Shaping a nanobody against a Pseudomonas DUF1652 protein

Let's begin with a histidine. It sits on a helix of our target, a DUF1652 domain-containing protein from Pseudomonas, and offers a binder both hydrogen bonds and a flat ring to lean on.

Here is the target: MDTMSKSELEAVLSNHLPQCAIVCSVNVDSTLSIEVTSPDKHQFTIANVDRRQYCGEAGTSRLVHEILKEMVMSRQSSNLT

And here is our starting nanobody: EVKLVESGGGLVQPGGSLRLSCAASGFTDSNVLMGWYRQTPGKQRDLVADILNGDSAGYGDSVKGRFTISRDNTKNTVYLQMNSLKPEDTAVYYCAAFDFGLSFSDYWGQGTQVTVSS

Backbone model:
Amino acid sequence: MDTMSKSELEAVLSNHLPQCAIVCSVNVDSTLSIEVTSPDKHQFTIANVDRRQYCGEAGTSRLVHEILKEMVMSRQSSNLT
Amino acid sequence: EVKLVESGGGLVQPGGSLRLSCAASGFTDSNVLMGWYRQTPGKQRDLVADILNGDSAGYGDSVKGRFTISRDNTKNTVYLQMNSLKPEDTAVYYCAAFDFGLSFSDYWGQGTQVTVSS
Repeated sequence: MDTMSKSELEAVLSNHLPQCAIVCSVNVDSTLSIEVTSPDKHQFTIANVDRRQYCGEAGTSRLVHEILKEMVMSRQSSNLT
Repeated sequence: EVKLVESGGGLVQPGGSLRLSCAASGFTDSNVLMGWYRQTPGKQRDLVADILNGDSAGYGDSVKGRFTISRDNTKNTVYLQMNSLKPEDTAVYYCAAFDFGLSFSDYWGQGTQVTVSS
């Protein structure tokens, strides 16, 4: 109830990122690694996600926000020119 | 066509306040991350604040506690309330919208100058 499963998180992220491929992996310390592949073939990974810090609807929204921000930051290099 | 129209920039004394507005039009997706970035000459564009929905906002370290981002989803308009302005906040401020839906595109405004000096 308080913590989303790996599959539930994949579904939430896929709903927000319909053009991306989302793969979650469970690390040995029970954190998640989230790999996102965008339509332009860029990949990035968010490592060591502690699902306990993102409980509830508000926590899920915060995690989604952080992931989207990381996607923006990873591709901002083209805007420097 | 997507458009971002910025307003509210200008010249202000240290300690003063400004409120920036960014009116967005032409979006059909609801999965749009909007925010404000700033750039000084010779430096990279820095995140000032971003907001996903009306509830989830993030801030750059140098503006936490002084700036507040908000979003009016009914008007698709984003606001940046800037308080306790410092000369270091002088920059061109850009509104940005990052559509992660079917469009999967980035949009930038043309920028608005904010100058903090006596």

Every structure and every effect on binding here is computed rather than measured. Residues are numbered sequentially along each chain, without an antibody scheme.

That histidine is His65, held by Asp50, Leu52 and Ser56 of the binder's CDR2 loop. Farther along the helix, the target's Leu68, Met71, Val72 and Arg75 meet CDR3. Each round makes changes to the current lead, initially this starting design.

Round one is I51N/S56L/F98N/F100L. In CDR2, Ile51 grazes target His65 and Ser56 hydrogen-bonds to it; in CDR3, Phe98 touches target Val72, while Phe100 covers Leu17, Leu68, Met71 and Val72. With these changes, the target is predicted to find the binder a looser partner. Leu56 loses the hydrogen bonds and Leu100 reaches only target Leu68. Either loss could matter.

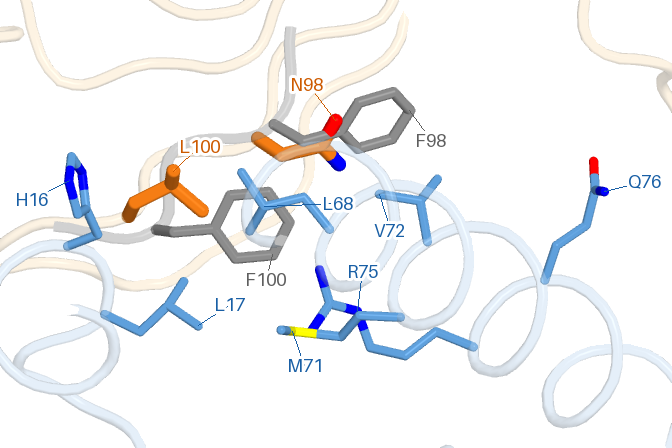
F100L and F98N, with old side chains gray, new ones orange, and target residues including Leu17, Leu68 and Val72 blue. Here and below, any dashes link polar atoms that lie close in one sampled model; the text goes by what most predictions agree on, which may be fewer bonds.

Round two, D106L, replaces a CDR3 aspartate that forms a salt bridge with target Arg75. The prediction classes it as affinity-enhancing, and it becomes the current lead. Leu106 rests against target Val72, as does framework Tyr37, and binder Arg45 gains a backbone hydrogen bond to target Gln76. Covering a hydrophobic patch is apparently worth more here than pairing charges.

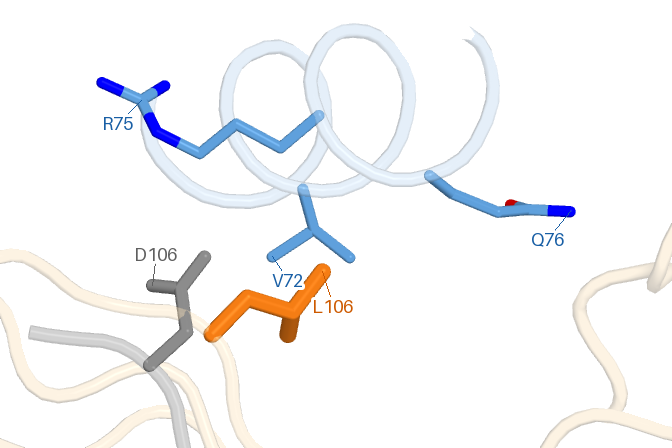
D106L beside target Val72, Arg75 and Gln76.

Round three is D29S/V32I/A57I/L106D. The CDR1 residues have no lasting contact, Ala57 in CDR2 brushes target His65, and Leu106 covers target Val72. Predicted affinity is compromised. The salt bridge returns, but position 106 leaves Val72 and the bond to target Gln76 goes. The other changes add no contacts, so the reversal is the likeliest cause.

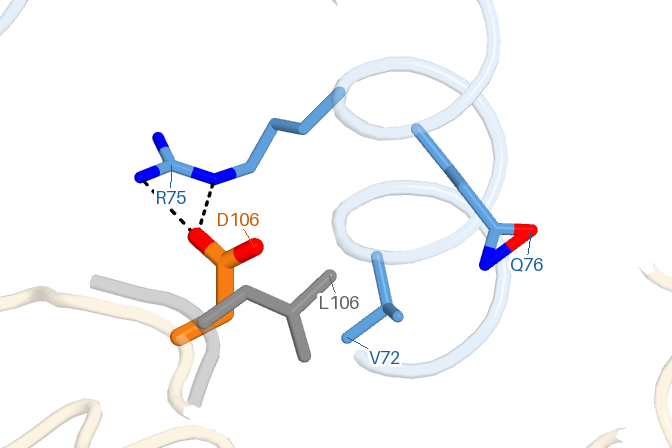
L106D with target Val72, Arg75 and Gln76.

Round four, A57T/F98D, changes that peripheral alanine and a ring now lying against target Leu68, Met71, Val72 and Arg75. The pair impairs modelled binding. Thr57 stays peripheral, while Asp98 keeps Val72 and forms a salt bridge with Arg75, probably poor compensation for uncovering the leucine and methionine.

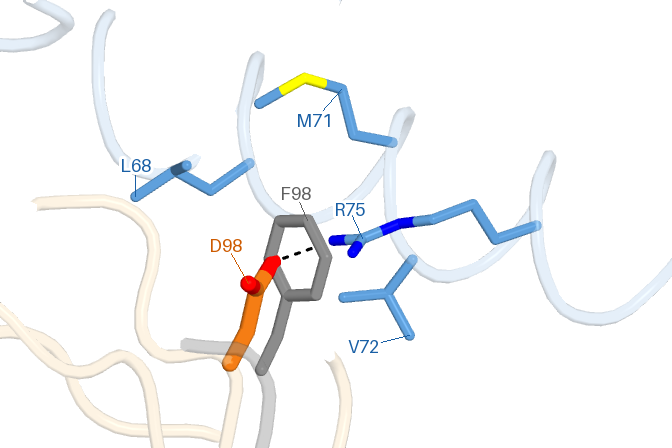
F98D among target Leu68, Met71, Val72 and Arg75.

Round five, S56N, replaces the serine that hydrogen-bonds to target His65. This form is predicted to perform on a par with the current lead, and isn't kept. Asn56 holds His65 and adds bonds to target Ser61, but framework contacts with target Gln76 and Leu80 disappear, perhaps cancelling the gain.

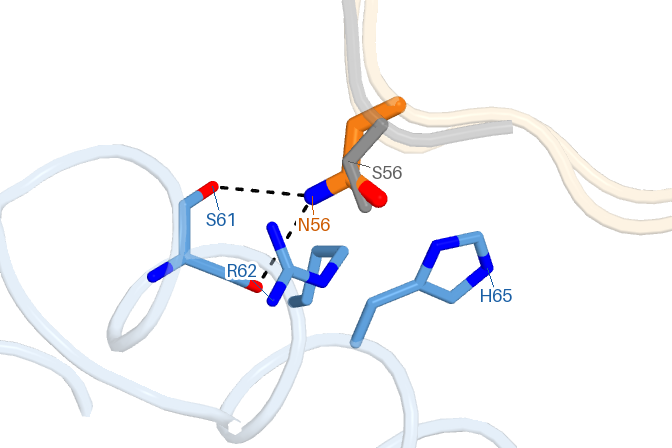
S56N near target Ser61, Arg62 and His65.

Round six, S56E/F98D, changes both the serine on target His65 and the ring over the helix. The target is expected to find this a far looser partner. Asp98 again trades packing for a salt bridge. Glu56 touches target Arg62 and His65 but keeps only its backbone hydrogen bond. Weakening both loops together may explain the size of the drop.

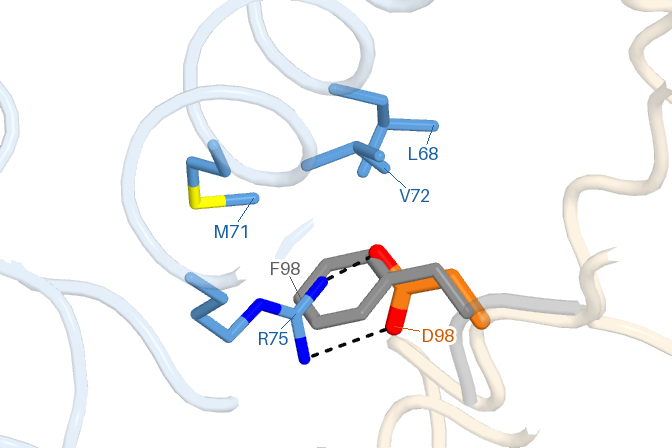
F98D facing target Leu68, Met71, Val72 and Arg75.

Round seven, A57K, puts a long, charged side chain where alanine skims target His65. The computed verdict is affinity-neutral, and we keep alanine. Lysine makes no more contact, suggesting that it points toward solvent.

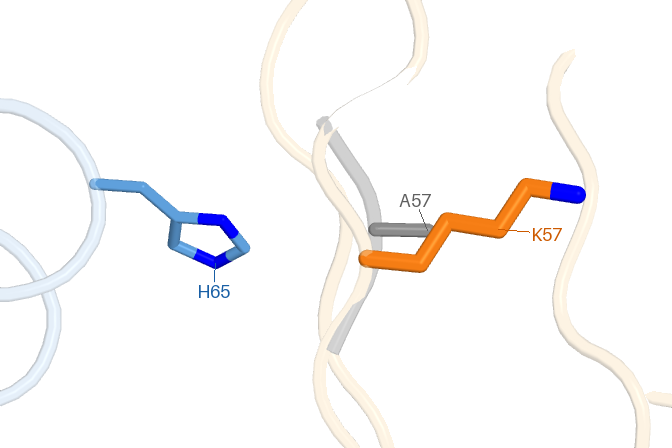
A57K next to target His65.

Round eight is F98D/F100Y. Binder Phe98 spans the helix from target Leu68 to Arg75, and Phe100 now touches target Leu17 and Leu68. Together, the changes give a lower predicted affinity. Tyr100 preserves its contacts, whereas Asp98 again gives up Leu68 and Met71, so suspicion falls on the aspartate.

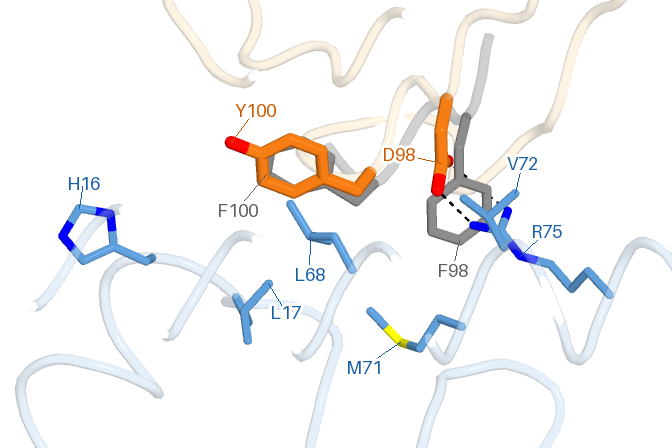
F98D and F100Y with target Leu17, Leu68, Met71, Val72 and Arg75.

Round nine is I51L/S56D/G58R/L106A. Binder Ile51 and Gly58 graze target His65, Ser56 bonds to it, and Leu106 sits on target Val72. The combination impairs predicted binding. Arg58 gains a salt bridge to target Glu66 and Asp56 still bonds to His65, but the binder shifts, and Ala106 scarcely reaches Val72. Lost packing may outweigh the new charge pair.

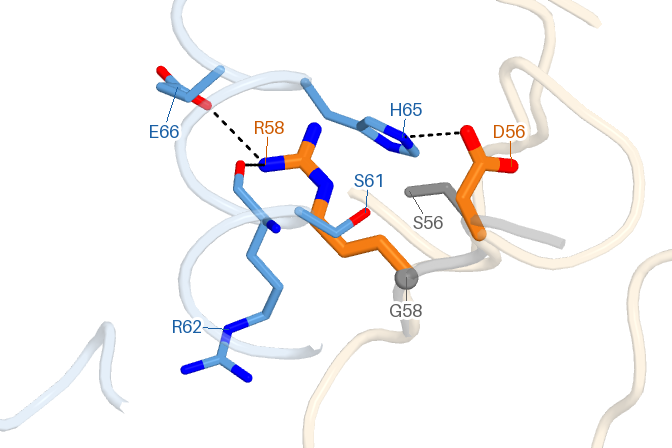
S56D and G58R near target Ser61, Arg62, His65 and Glu66, with the old binder laid onto the new pose.

Round ten, F104A, removes a CDR3 ring touching target Gln19, Cys20, Ser38, Pro39, Met71 and Arg75. This form is predicted to perform worse than the current lead. Ala104 retains only Pro39, so shrinking this side chain with nothing to compensate seems to sacrifice useful packing.

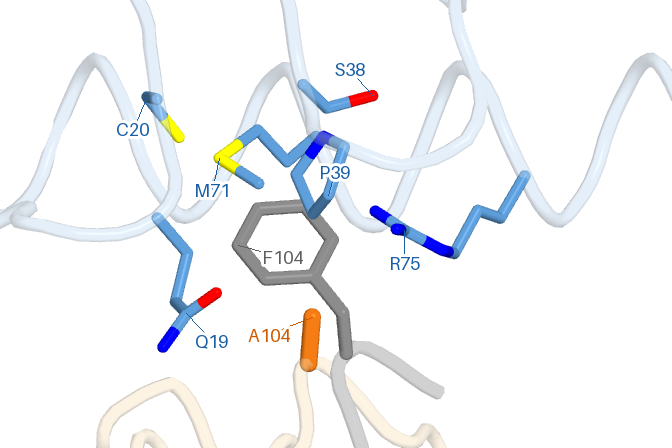
F104A among target Gln19, Cys20, Ser38, Pro39, Met71 and Arg75.

Round eleven is G101R/L106E. Binder Gly101 bonds through its backbone to target Gln19, and Leu106 covers target Val72. We get a looser predicted partner. Arg101 keeps the bond and adds target Pro18, but Glu106 leaves Val72 and framework contacts fall away. A carboxylate probably suits that patch poorly.

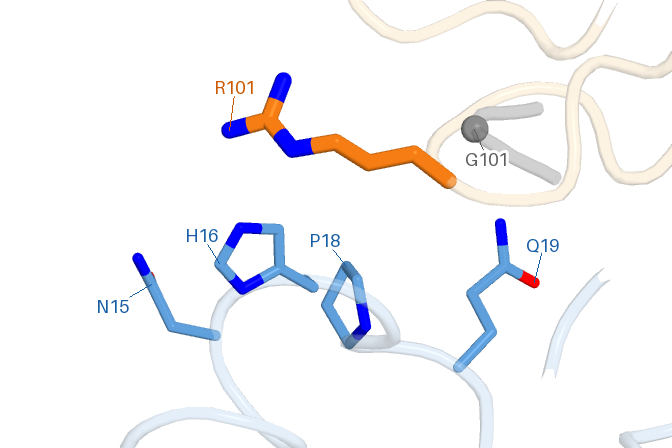
G101R beside target Asn15, His16, Pro18 and Gln19.

Round twelve, A57I, tries a branched hydrophobic residue at the fringe of target His65. The prediction classes it as affinity-neutral, so the current lead stands. Isoleucine also hardly meets the histidine, and presumably finds nothing to bury itself against.

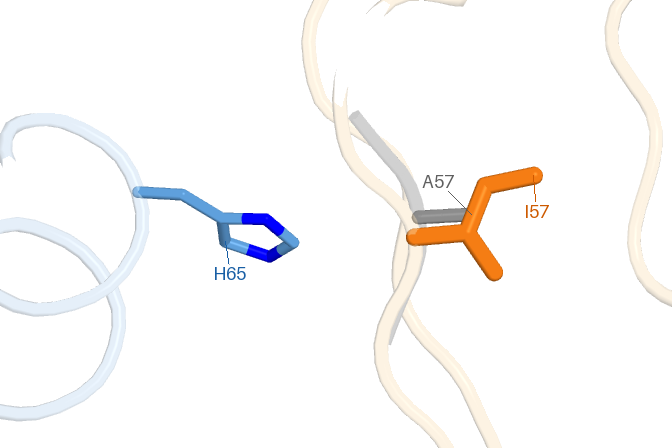
A57I alongside target His65.

Round thirteen, A57T/L102T, changes residues that only skim the target, at His65 and Gln19 respectively. Modelled affinity is conserved, and neither change is kept. Both threonines remain marginal. This also suggests that F98D caused the loss in round four.

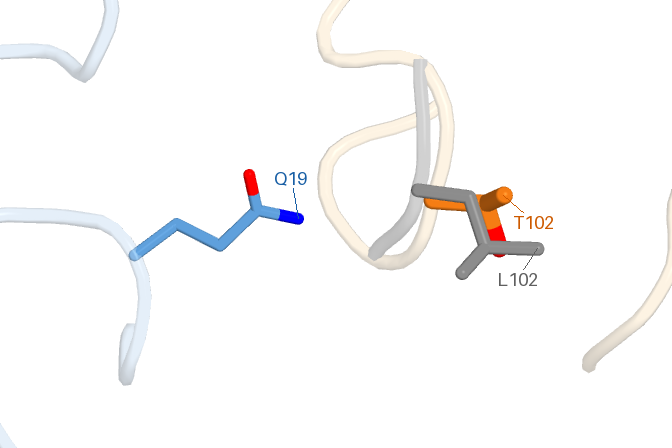
L102T near target Gln19.

Round fourteen is I51Q/L52Q/F100M/G101Y. In CDR2, Ile51 brushes target His65 and Leu52 lies against Val64, His65 and Leu68. In CDR3, Phe100 meets target Leu17 and Leu68, and Gly101 bonds to target Gln19. The set severely impairs predicted binding. No reliable arrangement of the complex emerges, so we have no contacts with which to assign blame.

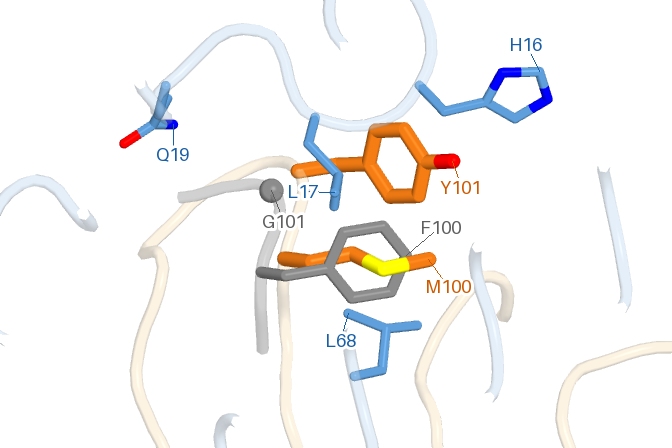
F100M and G101Y with target His16, Leu17, Gln19 and Leu68.

Round fifteen, G58H/L106N, replaces the glycine near target His65 and the leucine on target Val72. In the prediction, this form falls behind the current lead. His58 bonds to target His65 and touches Glu66 and Lys69, while contacts with target Val64 and Gln76 are lost elsewhere. Asn106 still reaches Val72, but a polar amide may be a poorer match for it.

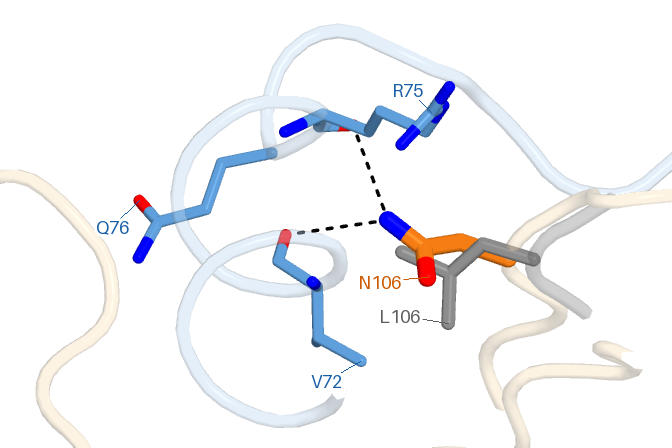
L106N against target Val72, Arg75 and Gln76.

Round sixteen is F100Y/S105Y, both in CDR3. Phe100 touches target Leu17 and Leu68, while Ser105 has no stable partner. The target is predicted to find this a tighter partner, and both changes join the current lead. Tyr100 keeps the same neighbours, Tyr105 finds none, and binder Phe104 swaps packing on target Arg75 for a backbone hydrogen bond. These contacts don't clearly explain the gain.

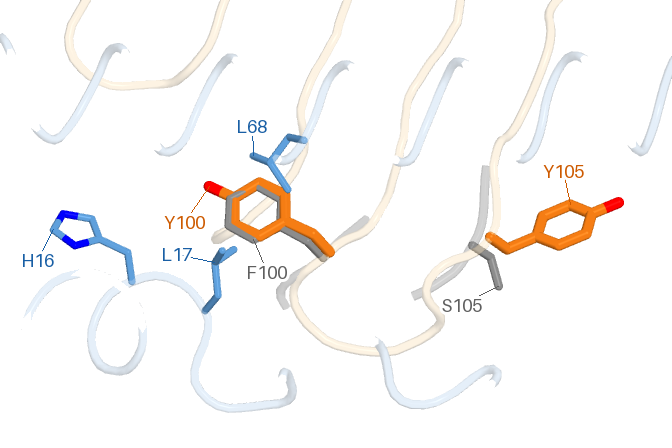
F100Y and S105Y with target His16, Leu17 and Leu68.

Round seventeen tries A57I in this new background, where alanine still grazes target His65. It is computed to be affinity-neutral and isn't carried forward. Isoleucine again stays at the margin, probably too far out to matter.

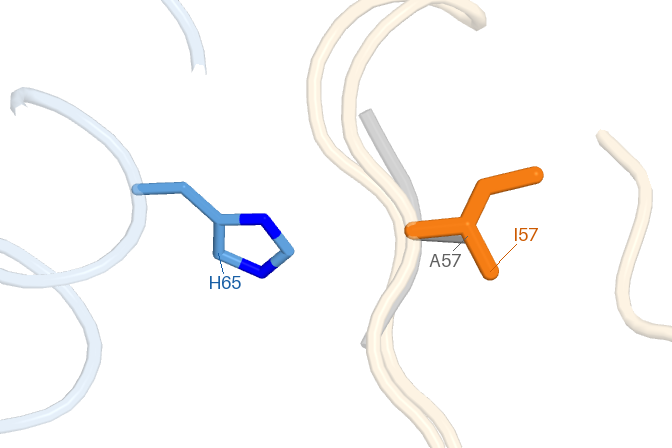
A57I close to target His65.

Round eighteen is G58S/F98L/L102E/Y105A. Only Phe98 has substantial contacts, with target Leu68, Met71, Val72 and Arg75. Expected affinity is compromised. Glu102 gains a backbone bond to target Gln19 as binder Gly101 loses its own, Leu98 misses target Arg75, and binder Tyr100 leaves target Leu17. Leucine may be too small at 98, though losing Tyr105 could also count.

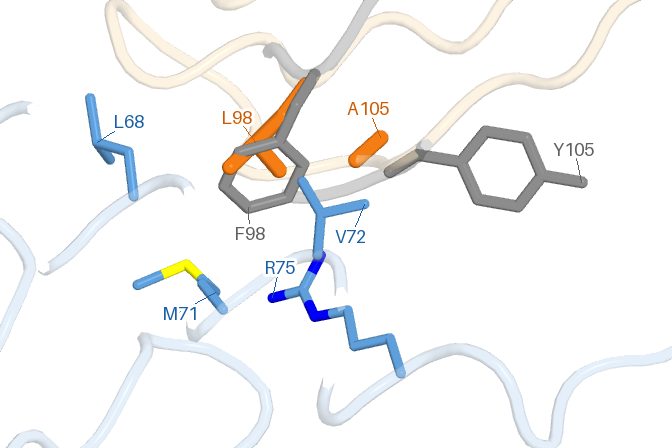
F98L and Y105A with target Leu68, Met71, Val72 and Arg75.

Round nineteen is S56N/L102D/S103T/F104P. Ser56 bonds to target His65, Leu102 skims target Gln19, and Ser103 has no regular contact. Phe104 touches target Gln19, Cys20, Ser38, Pro39 and Met71, with a backbone bond to Arg75. The combination improves predicted binding and becomes the current lead. Asn56 adds a bond to the backbone of target Ser61, Asp102 bonds to target Gln19, and Pro104 settles against target Pro39 and Asp40. Binder Tyr105 and Leu106 now reach target Thr81. Proline may reshape the loop enough to repay the lost ring, but we can't credit any single change.

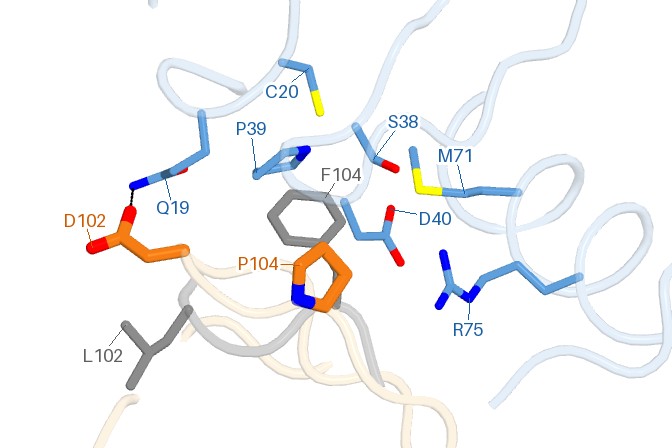
F104P and L102D among target residues including Gln19, Pro39, Asp40 and Arg75.

That is our best design, predicted to be far better than the start. It carries S56N/F100Y/L102D/S103T/F104P/S105Y/D106L.

Its sequence is: EVKLVESGGGLVQPGGSLRLSCAASGFTDSNVLMGWYRQTPGKQRDLVADILNGDNAGYGDSVKGRFTISRDNTKNTVYLQMNSLKPEDTAVYYCAAFDYGDTPYLYWGQGTQVTVSS

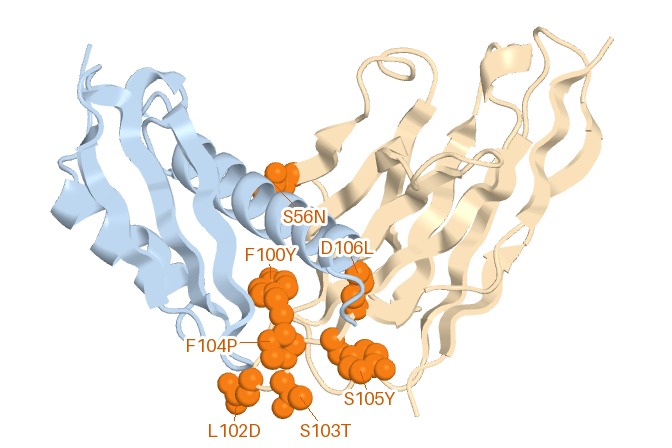
The whole final complex, target pale blue and binder pale orange, with side chains that differ from the start as orange spheres.

So what does this target want? The predictions favor hydrophobic cover along its helix from Leu68 to Val72. On the binder, that means leucine at 106, the only gain traced to a single change, and aromatic rings at 98 and 100, where the evidence comes from combinations. Around target His65, the favored designs keep binder Asp50 and Leu52, with a small hydrogen-bonding serine or asparagine at 56.

Toward the target's loops, the predictions favor either phenylalanine at binder position 104 or proline in the company of Asn56, Asp102, Thr103 and Tyr105. Binder position 57 tolerates varied side chains and offers little. What they suggest avoiding is alanine alone at 104, small or polar residues at 98 and 106, and above all giving up hydrophobic packing to buy a salt bridge with the target's Arg75.